Researcher: The target is an ethanolamine utilization protein from Oscillospiraceae.

Target sequence: MRLEWRGRTLVITWLPVGAMGRLAAMAPASPGETEVLAALLAGARVCLERKALEYRLYRRTAPPSIYRRCLALERQLREMGICVAGTGGR

Starting minibinder sequence: MLEELVKELKKYGVSDERLAKLIADMEKLAAKRLDEDYLYILLYNANMDVLEDSIAENGFEKYSEEEVSAAEKFVDNFVLEYIKEKLS

Modeller: All structures and outcomes here are computed predictions, and none has been measured experimentally.

Researcher: What does E to R at position 65 of the binder do?

Modeller: The variant is predicted to bind far worse. In the starting design, E65 on helix 4 forms salt bridges with the target's R59 and R60. Arginine brings a positive charge to that positive patch, probably causing repulsion, and no reliable binding arrangement emerges. The start remains the parent, the design on which the next swap is made.

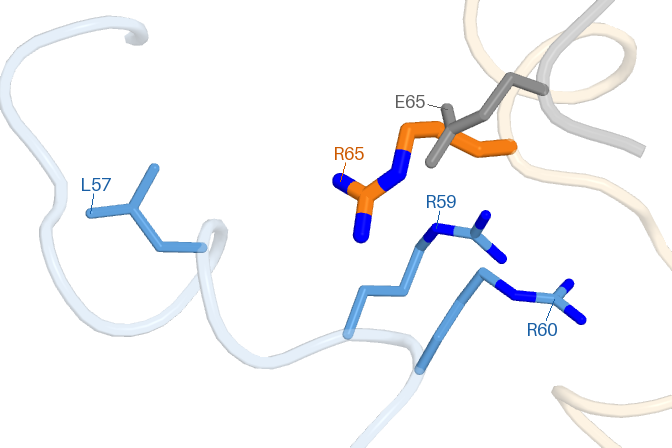
E to R at binder position 65, with the old side chain gray, the new one orange, and target residues L57, R59 and R60 blue. Here and below, any dashes link polar atoms that lie close in one sampled model; the discussion ignores those that don't recur across predictions.

Researcher: And E to D at position 65?

Modeller: That is predicted to bind far better, and it becomes the parent. Aspartate keeps the salt bridge to target R59 and still rests against R60, though without bridging to it. Elsewhere, binder Y40 and Y44 gain packing on target A85, and Y40 hydrogen bonds to the backbone of target G86, while binder N45 and F60 lose some contacts. The shorter acid may let the whole binder settle differently.

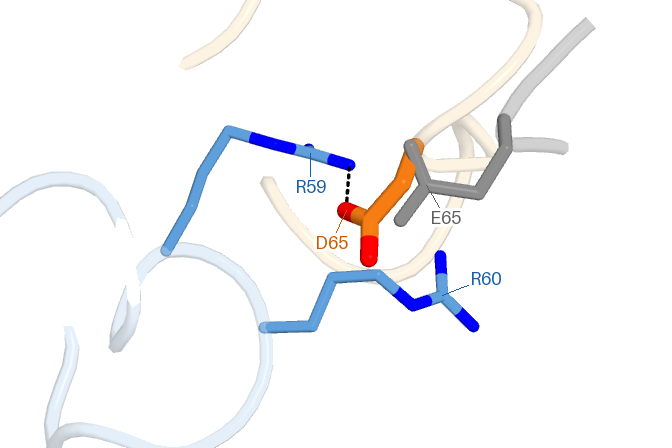
E to D at binder position 65, beside target R59 and R60.

Researcher: What about S to E at position 64 with V to W at position 68?

Modeller: The calculation strongly disfavors the pair. The binder's loop residue S64 has a backbone hydrogen bond to target R59, whereas E64 only grazes target R60. On helix 4, W68 lies against R59 as valine does, but binder F60 loses contacts. The bulky ring may crowd the loop, though this step cannot separate the swaps.

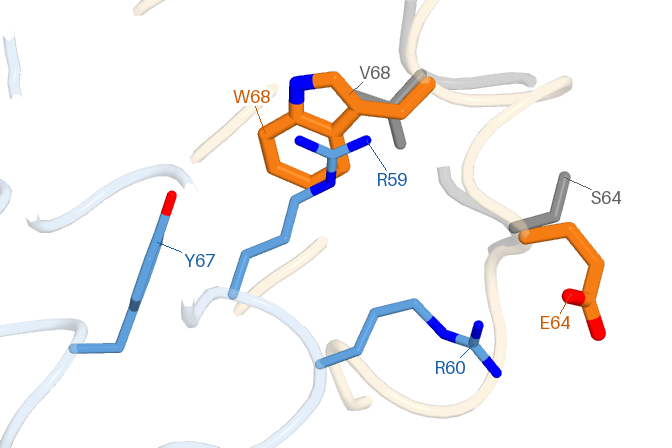
S to E at binder position 64 and V to W at 68, with target R59, R60 and Y67.

Researcher: How does N to E at position 45 fare?

Modeller: It is much less likely to bind, by the model. N45, on helix 3, leans on target R78 and hydrogen bonds to the backbone of target V84, in a strand. The variant has no dependable placement. An amide can donate a hydrogen bond and a charged carboxylate cannot, which may be what matters beside that strand.

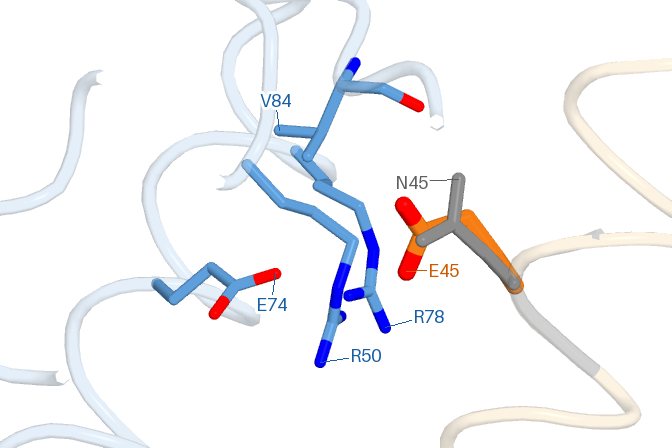
N to E at binder position 45, overlaid on the parent's pose, with target R50, E74, R78 and V84.

Researcher: Take L to F at position 9 together with F to Y at position 60.

Modeller: This variant is predicted to bind more weakly. Position 9, in helix 1, makes no lasting target contact with either residue. In the loop, Y60 keeps most of phenylalanine's contacts but trades packing on target L71 for R59. The cost could come from that trade or from an effect of F9 within the binder.

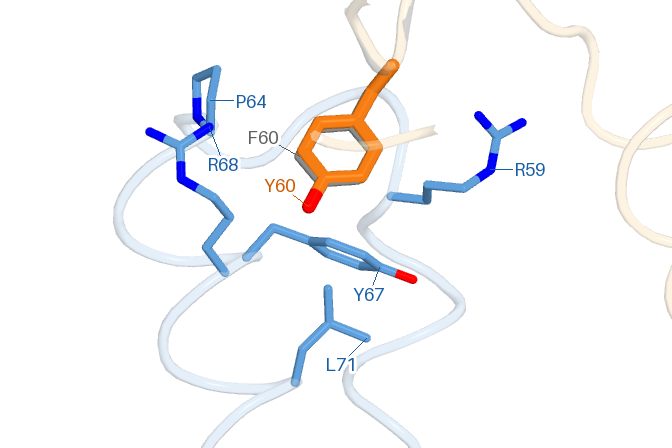
F to Y at binder position 60, among target R59, P64, Y67, R68 and L71.

Researcher: What happens with E to Q at position 52?

Modeller: Predicted binding is far worse. E52, on helix 3, makes salt bridges with target R50 and R56 and touches L71. Glutamine has nearly the same shape without the charge, and the model cannot place this variant with confidence. That suggests the attraction to the arginines outweighs any repulsion from the target's nearby E74.

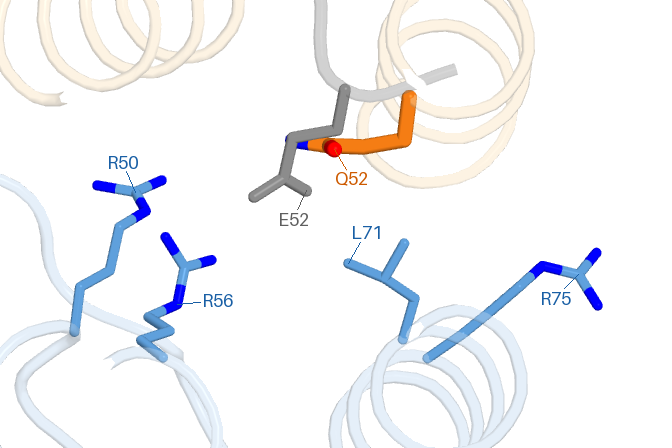
E to Q at binder position 52, with target R50, R56, L71 and R75.

Researcher: And Y to G at position 63?

Modeller: It is disfavored by the calculation. This loop residue hydrogen bonds through its backbone to target R59 and R60, and glycine keeps only the bond to R60. Binder F60 also loses its backbone bond to R59. Glycine's flexibility may loosen the loop, so a side chain can matter even where the backbone makes the contacts.

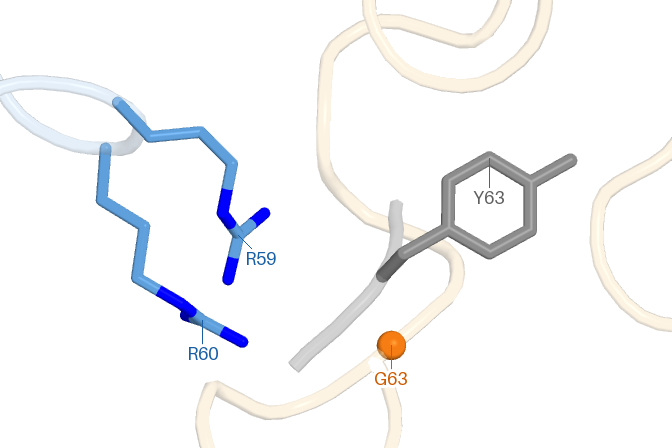
Y to G at binder position 63, beside target R59 and R60.

Researcher: What of D to Q at position 49 plus Y to Q at position 63?

Modeller: By the model, that design is far less likely to bind, and its placement is uncertain. In the parent, D49 on helix 3 forms salt bridges with target R75 and R78, which neutral glutamine cannot do. That is a plausible cause, but the loop swap may contribute too.

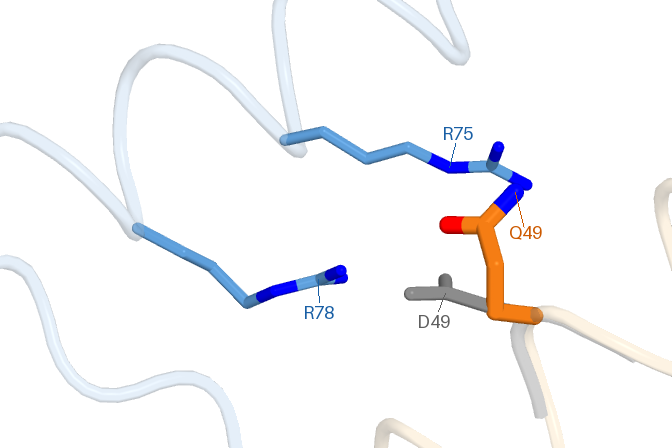
D to Q at binder position 49, overlaid on the parent's pose, with target R75 and R78.

Researcher: How about Y to E at position 40?

Modeller: It is predicted to bind worse. Y40, on helix 3, lies against target A85, G89 and R90 and hydrogen bonds to the backbone of G86. Glutamate hardly reaches G86. The binder shifts, and its Y44 leaves target A85 and G86 to hydrogen bond with R56 and E74. The tyrosine at 40 seems to help hold this end in place.

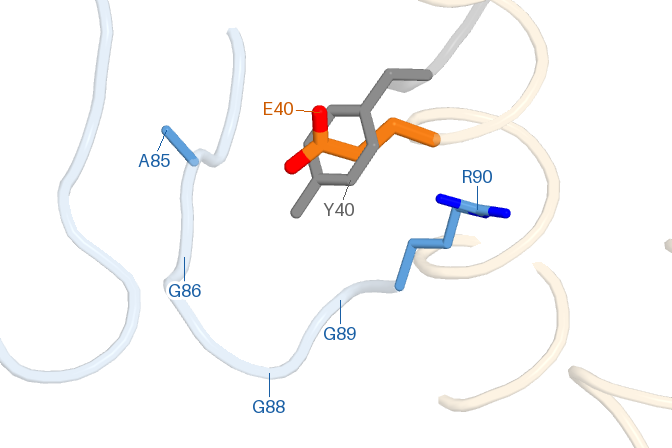
Y to E at binder position 40, with target A85, G86, G88, G89 and R90.

Researcher: What does F to D at position 60 give?

Modeller: Predicted binding is about the same, so the parent stays. The ring's packing on target P64, Y67, R68 and L71 goes, but aspartate rests on target R59 and forms a salt bridge with it, keeping the backbone hydrogen bond. The gains and losses may roughly cancel.

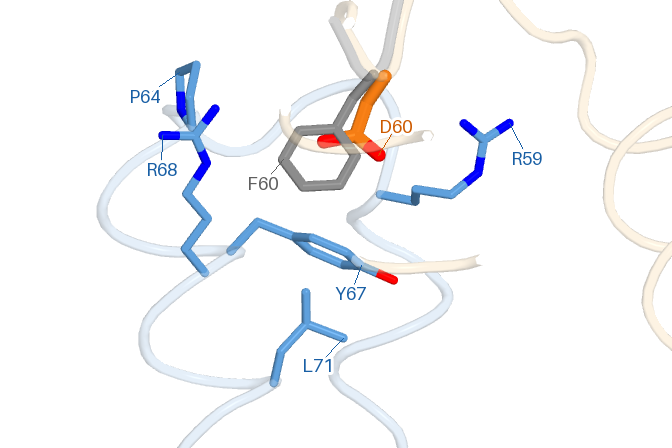
F to D at binder position 60, with target R59, P64, Y67, R68 and L71.

Researcher: And E to R at position 52?

Modeller: The calculation disfavors it heavily and gives no trustworthy pose. The acid that pairs with target R50 and R56 becomes a base that would presumably repel them. Any attraction to target E74 appears too small to compensate.

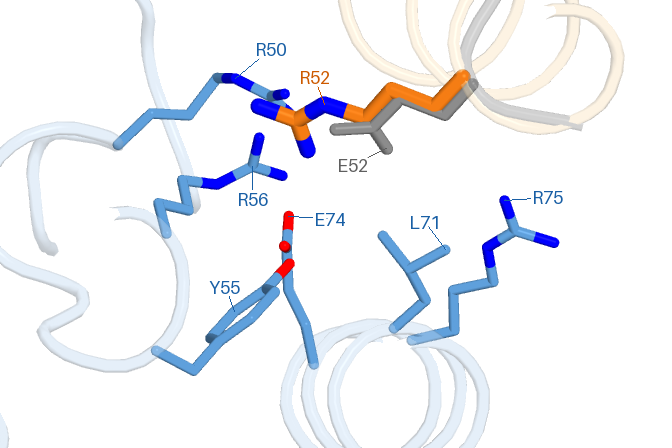
E to R at binder position 52, overlaid on the parent's pose, with target R50, R56, L71 and E74.

Researcher: What about F to G at position 60?

Modeller: It is about as likely to bind as the parent, by the model, and is not carried forward. Glycine keeps only the backbone hydrogen bond to target R59. Binder E57 gains a salt bridge with target R68, while binder Y40 and I41 come away from target A85. The ring looks dispensable, perhaps because neighbors compensate.

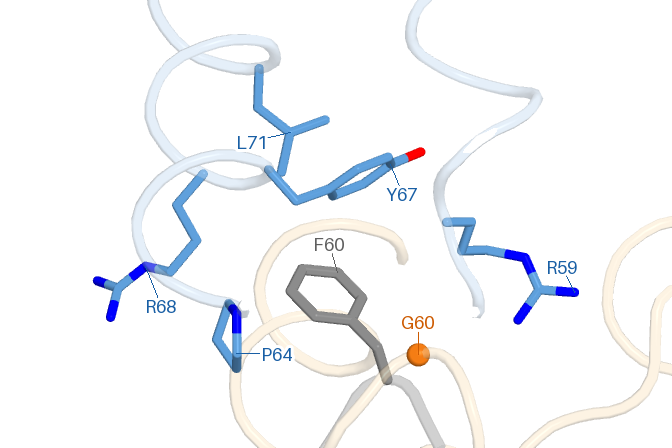
F to G at binder position 60, with target R59, P64, Y67, R68 and L71.

Researcher: The next step has L to K at position 80 and I to V at position 83. What happens?

Modeller: The pair is predicted to bind more tightly, and this design becomes the parent. Both positions are on helix 4. Where L80 simply touches target G88, lysine hydrogen bonds to its backbone, and binder D76 loses its contact with G88. Position 83 has no persistent target contact either way. A polar side chain may suit this exposed target loop, but neither swap is seen alone.

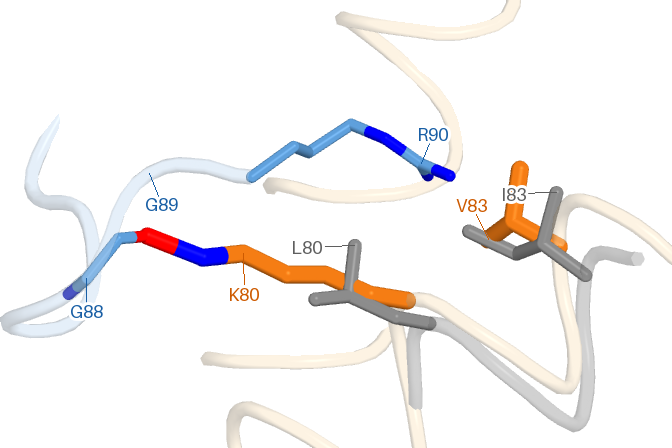
L to K at binder position 80 and I to V at 83, with target G88, G89 and R90.

Researcher: And E to R at position 61 with D to R at position 76?

Modeller: Together they are predicted to bind much more weakly. The binder's loop residue E61 has a backbone hydrogen bond to target R60, while R61 only brushes target R60 and T61. On helix 4, position 76 exchanges packing on target G86 for a hydrogen bond to the backbone of T87, and binder Y40 loses its bond to G86. Replacing acids with bases probably suits this arginine-rich target poorly, though either swap could dominate.

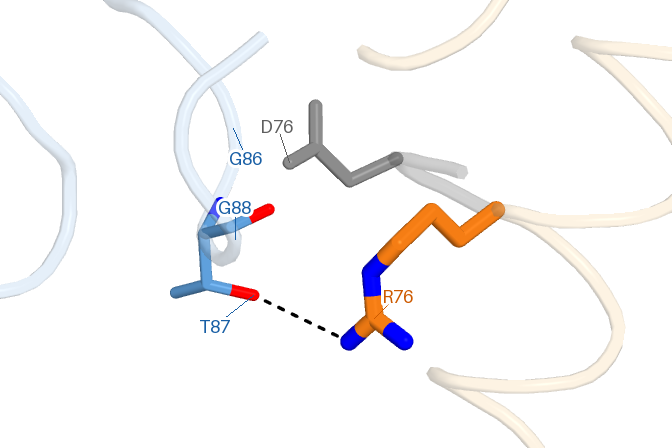
D to R at binder position 76, with target G86, T87 and G88.

Researcher: What does D to N at position 65 do?

Modeller: It makes the design far less likely to bind, by the model. Aspartate's salt bridge with target R59 and its packing on R60 disappear, and the binder adopts a different pose, with N65 against target C83. Since the two side chains are so close in size, charge is the likely anchor here.

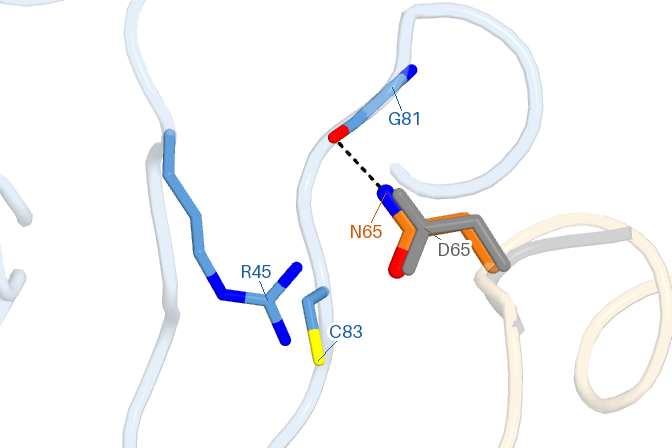
D to N at binder position 65, with the parent overlaid on the new pose, near target R45, G81 and C83.

Researcher: How does D to S at position 49 fare?

Modeller: It is strongly disfavored by the calculation. Serine touches and hydrogen bonds to target R78, but the salt bridges to R75 and R78 are gone. Other contacts rearrange, with binder D35 and Y38 reaching target R45. With position 49 changed alone, the result suggests that a neutral hydrogen bond cannot stand in for the acid.

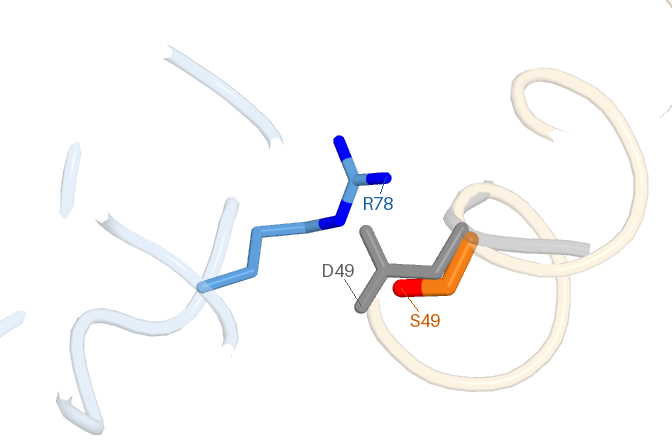
D to S at binder position 49, with the parent overlaid on the new pose, beside target R78.

Researcher: And F to Q at position 60?

Modeller: The calculation favors it, making it the new parent. Glutamine keeps the backbone hydrogen bond to target R59 and the packing on Y67. It gives up target P64 and R68, but lies along R59 and hydrogen bonds to it through its side chain. Aspartate also engages R59, with no predicted gain, so glutamine's advantage may be that it bonds to R59 while still reaching Y67.

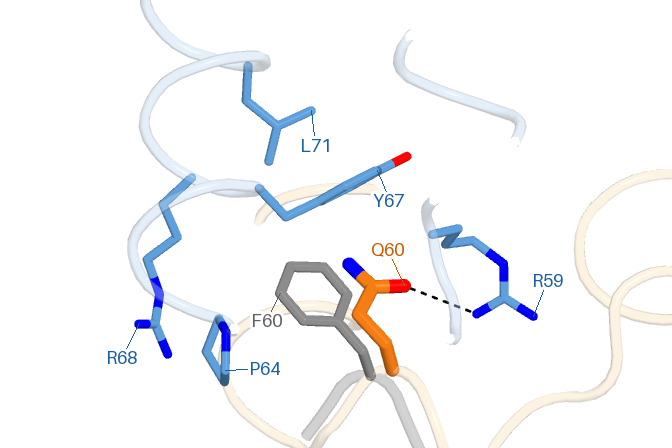
F to Q at binder position 60, with target R59, P64, Y67, R68 and L71.

Researcher: What about Y to F at position 40 with Y to H at position 44?

Modeller: That combination is predicted to bind far worse. F40 lacks tyrosine's hydroxyl and loses both the hydrogen bond to target G86 and the packing on A85. A turn along helix 3, Y44 hydrogen bonds to target R50 and rests on R50, A85 and G86, whereas the smaller histidine retains only G86. Binder E52 also loses its salt bridge to R50. Both tyrosines may matter, but their shares are unresolved.

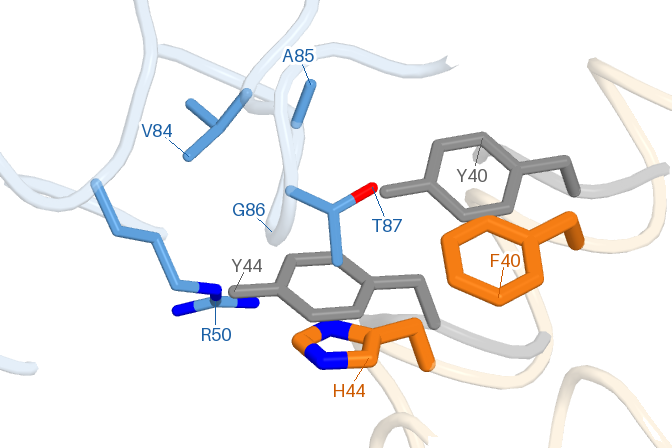
Y to F at binder position 40 and Y to H at 44, with target R50, V84, A85, G86 and T87.

Researcher: And E to W at position 52?

Modeller: It is predicted to bind more weakly, so the parent stands. Tryptophan forfeits the salt bridges to target R50 and R56 and settles against R59, Y67 and L71. Binder Q60 loses its side-chain bond to R59's side chain. The ring's packing may partly repay the lost charge, which would fit a milder penalty than glutamine or arginine brings.

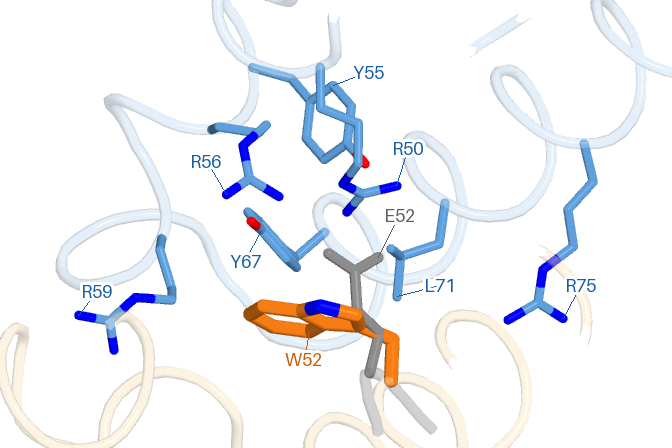
E to W at binder position 52, with target R50, R56, R59, Y67 and L71.

Researcher: Which design comes out best overall?

Modeller: The one carrying E to D at position 65, L to K at 80, I to V at 83 and F to Q at 60. It is predicted to bind far better than the start, with a confidently modelled interface.

Its sequence: MLEELVKELKKYGVSDERLAKLIADMEKLAAKRLDEDYLYILLYNANMDVLEDSIAENGQEKYSDEEVSAAEKFVDNFVKEYVKEKLS

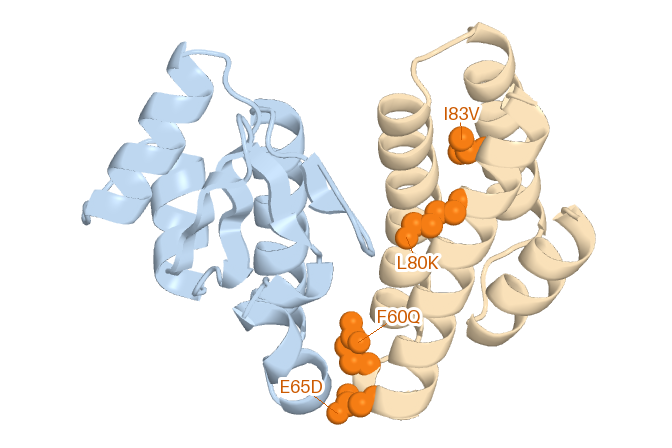
The whole final complex, with the target pale blue, the binder pale orange, and side chains that differ from the start as orange spheres.

Researcher: So what does this target want from a binder?

Modeller: The predictions favor acids facing its arginines: binder D49 against target R75 and R78, binder E52 against target R50 and R56, and binder D65 against target R59, where aspartate is preferred to glutamate. Binder D53 and E72 also form salt bridges, though neither is varied.

Along the target's strand and the loop after it, from V84 to G88, they favor ring packing and hydrogen bonds to the backbone. That means tyrosines at binder positions 40 and 44 and asparagine at 45. Lysine at 80, which bonds to target T87 in the final design, is favored in company with valine at 83.

The binder's loop from 60 to 64 holds target R59 and R60 mostly through its backbone. Position 60 tolerates quite different residues, with glutamine preferred, while 63 does better with tyrosine than with glycine.

The predictions argue against neutralizing or reversing the key acids, putting an acid at 40 or 45, or replacing the tyrosines at 40 and 44 together. They also disfavor arginines at 61 and 76 together, and glutamate at 64 paired with tryptophan at 68. Negative charge appears to help where it meets a target arginine at the right reach, and adding it elsewhere can cost predicted binding.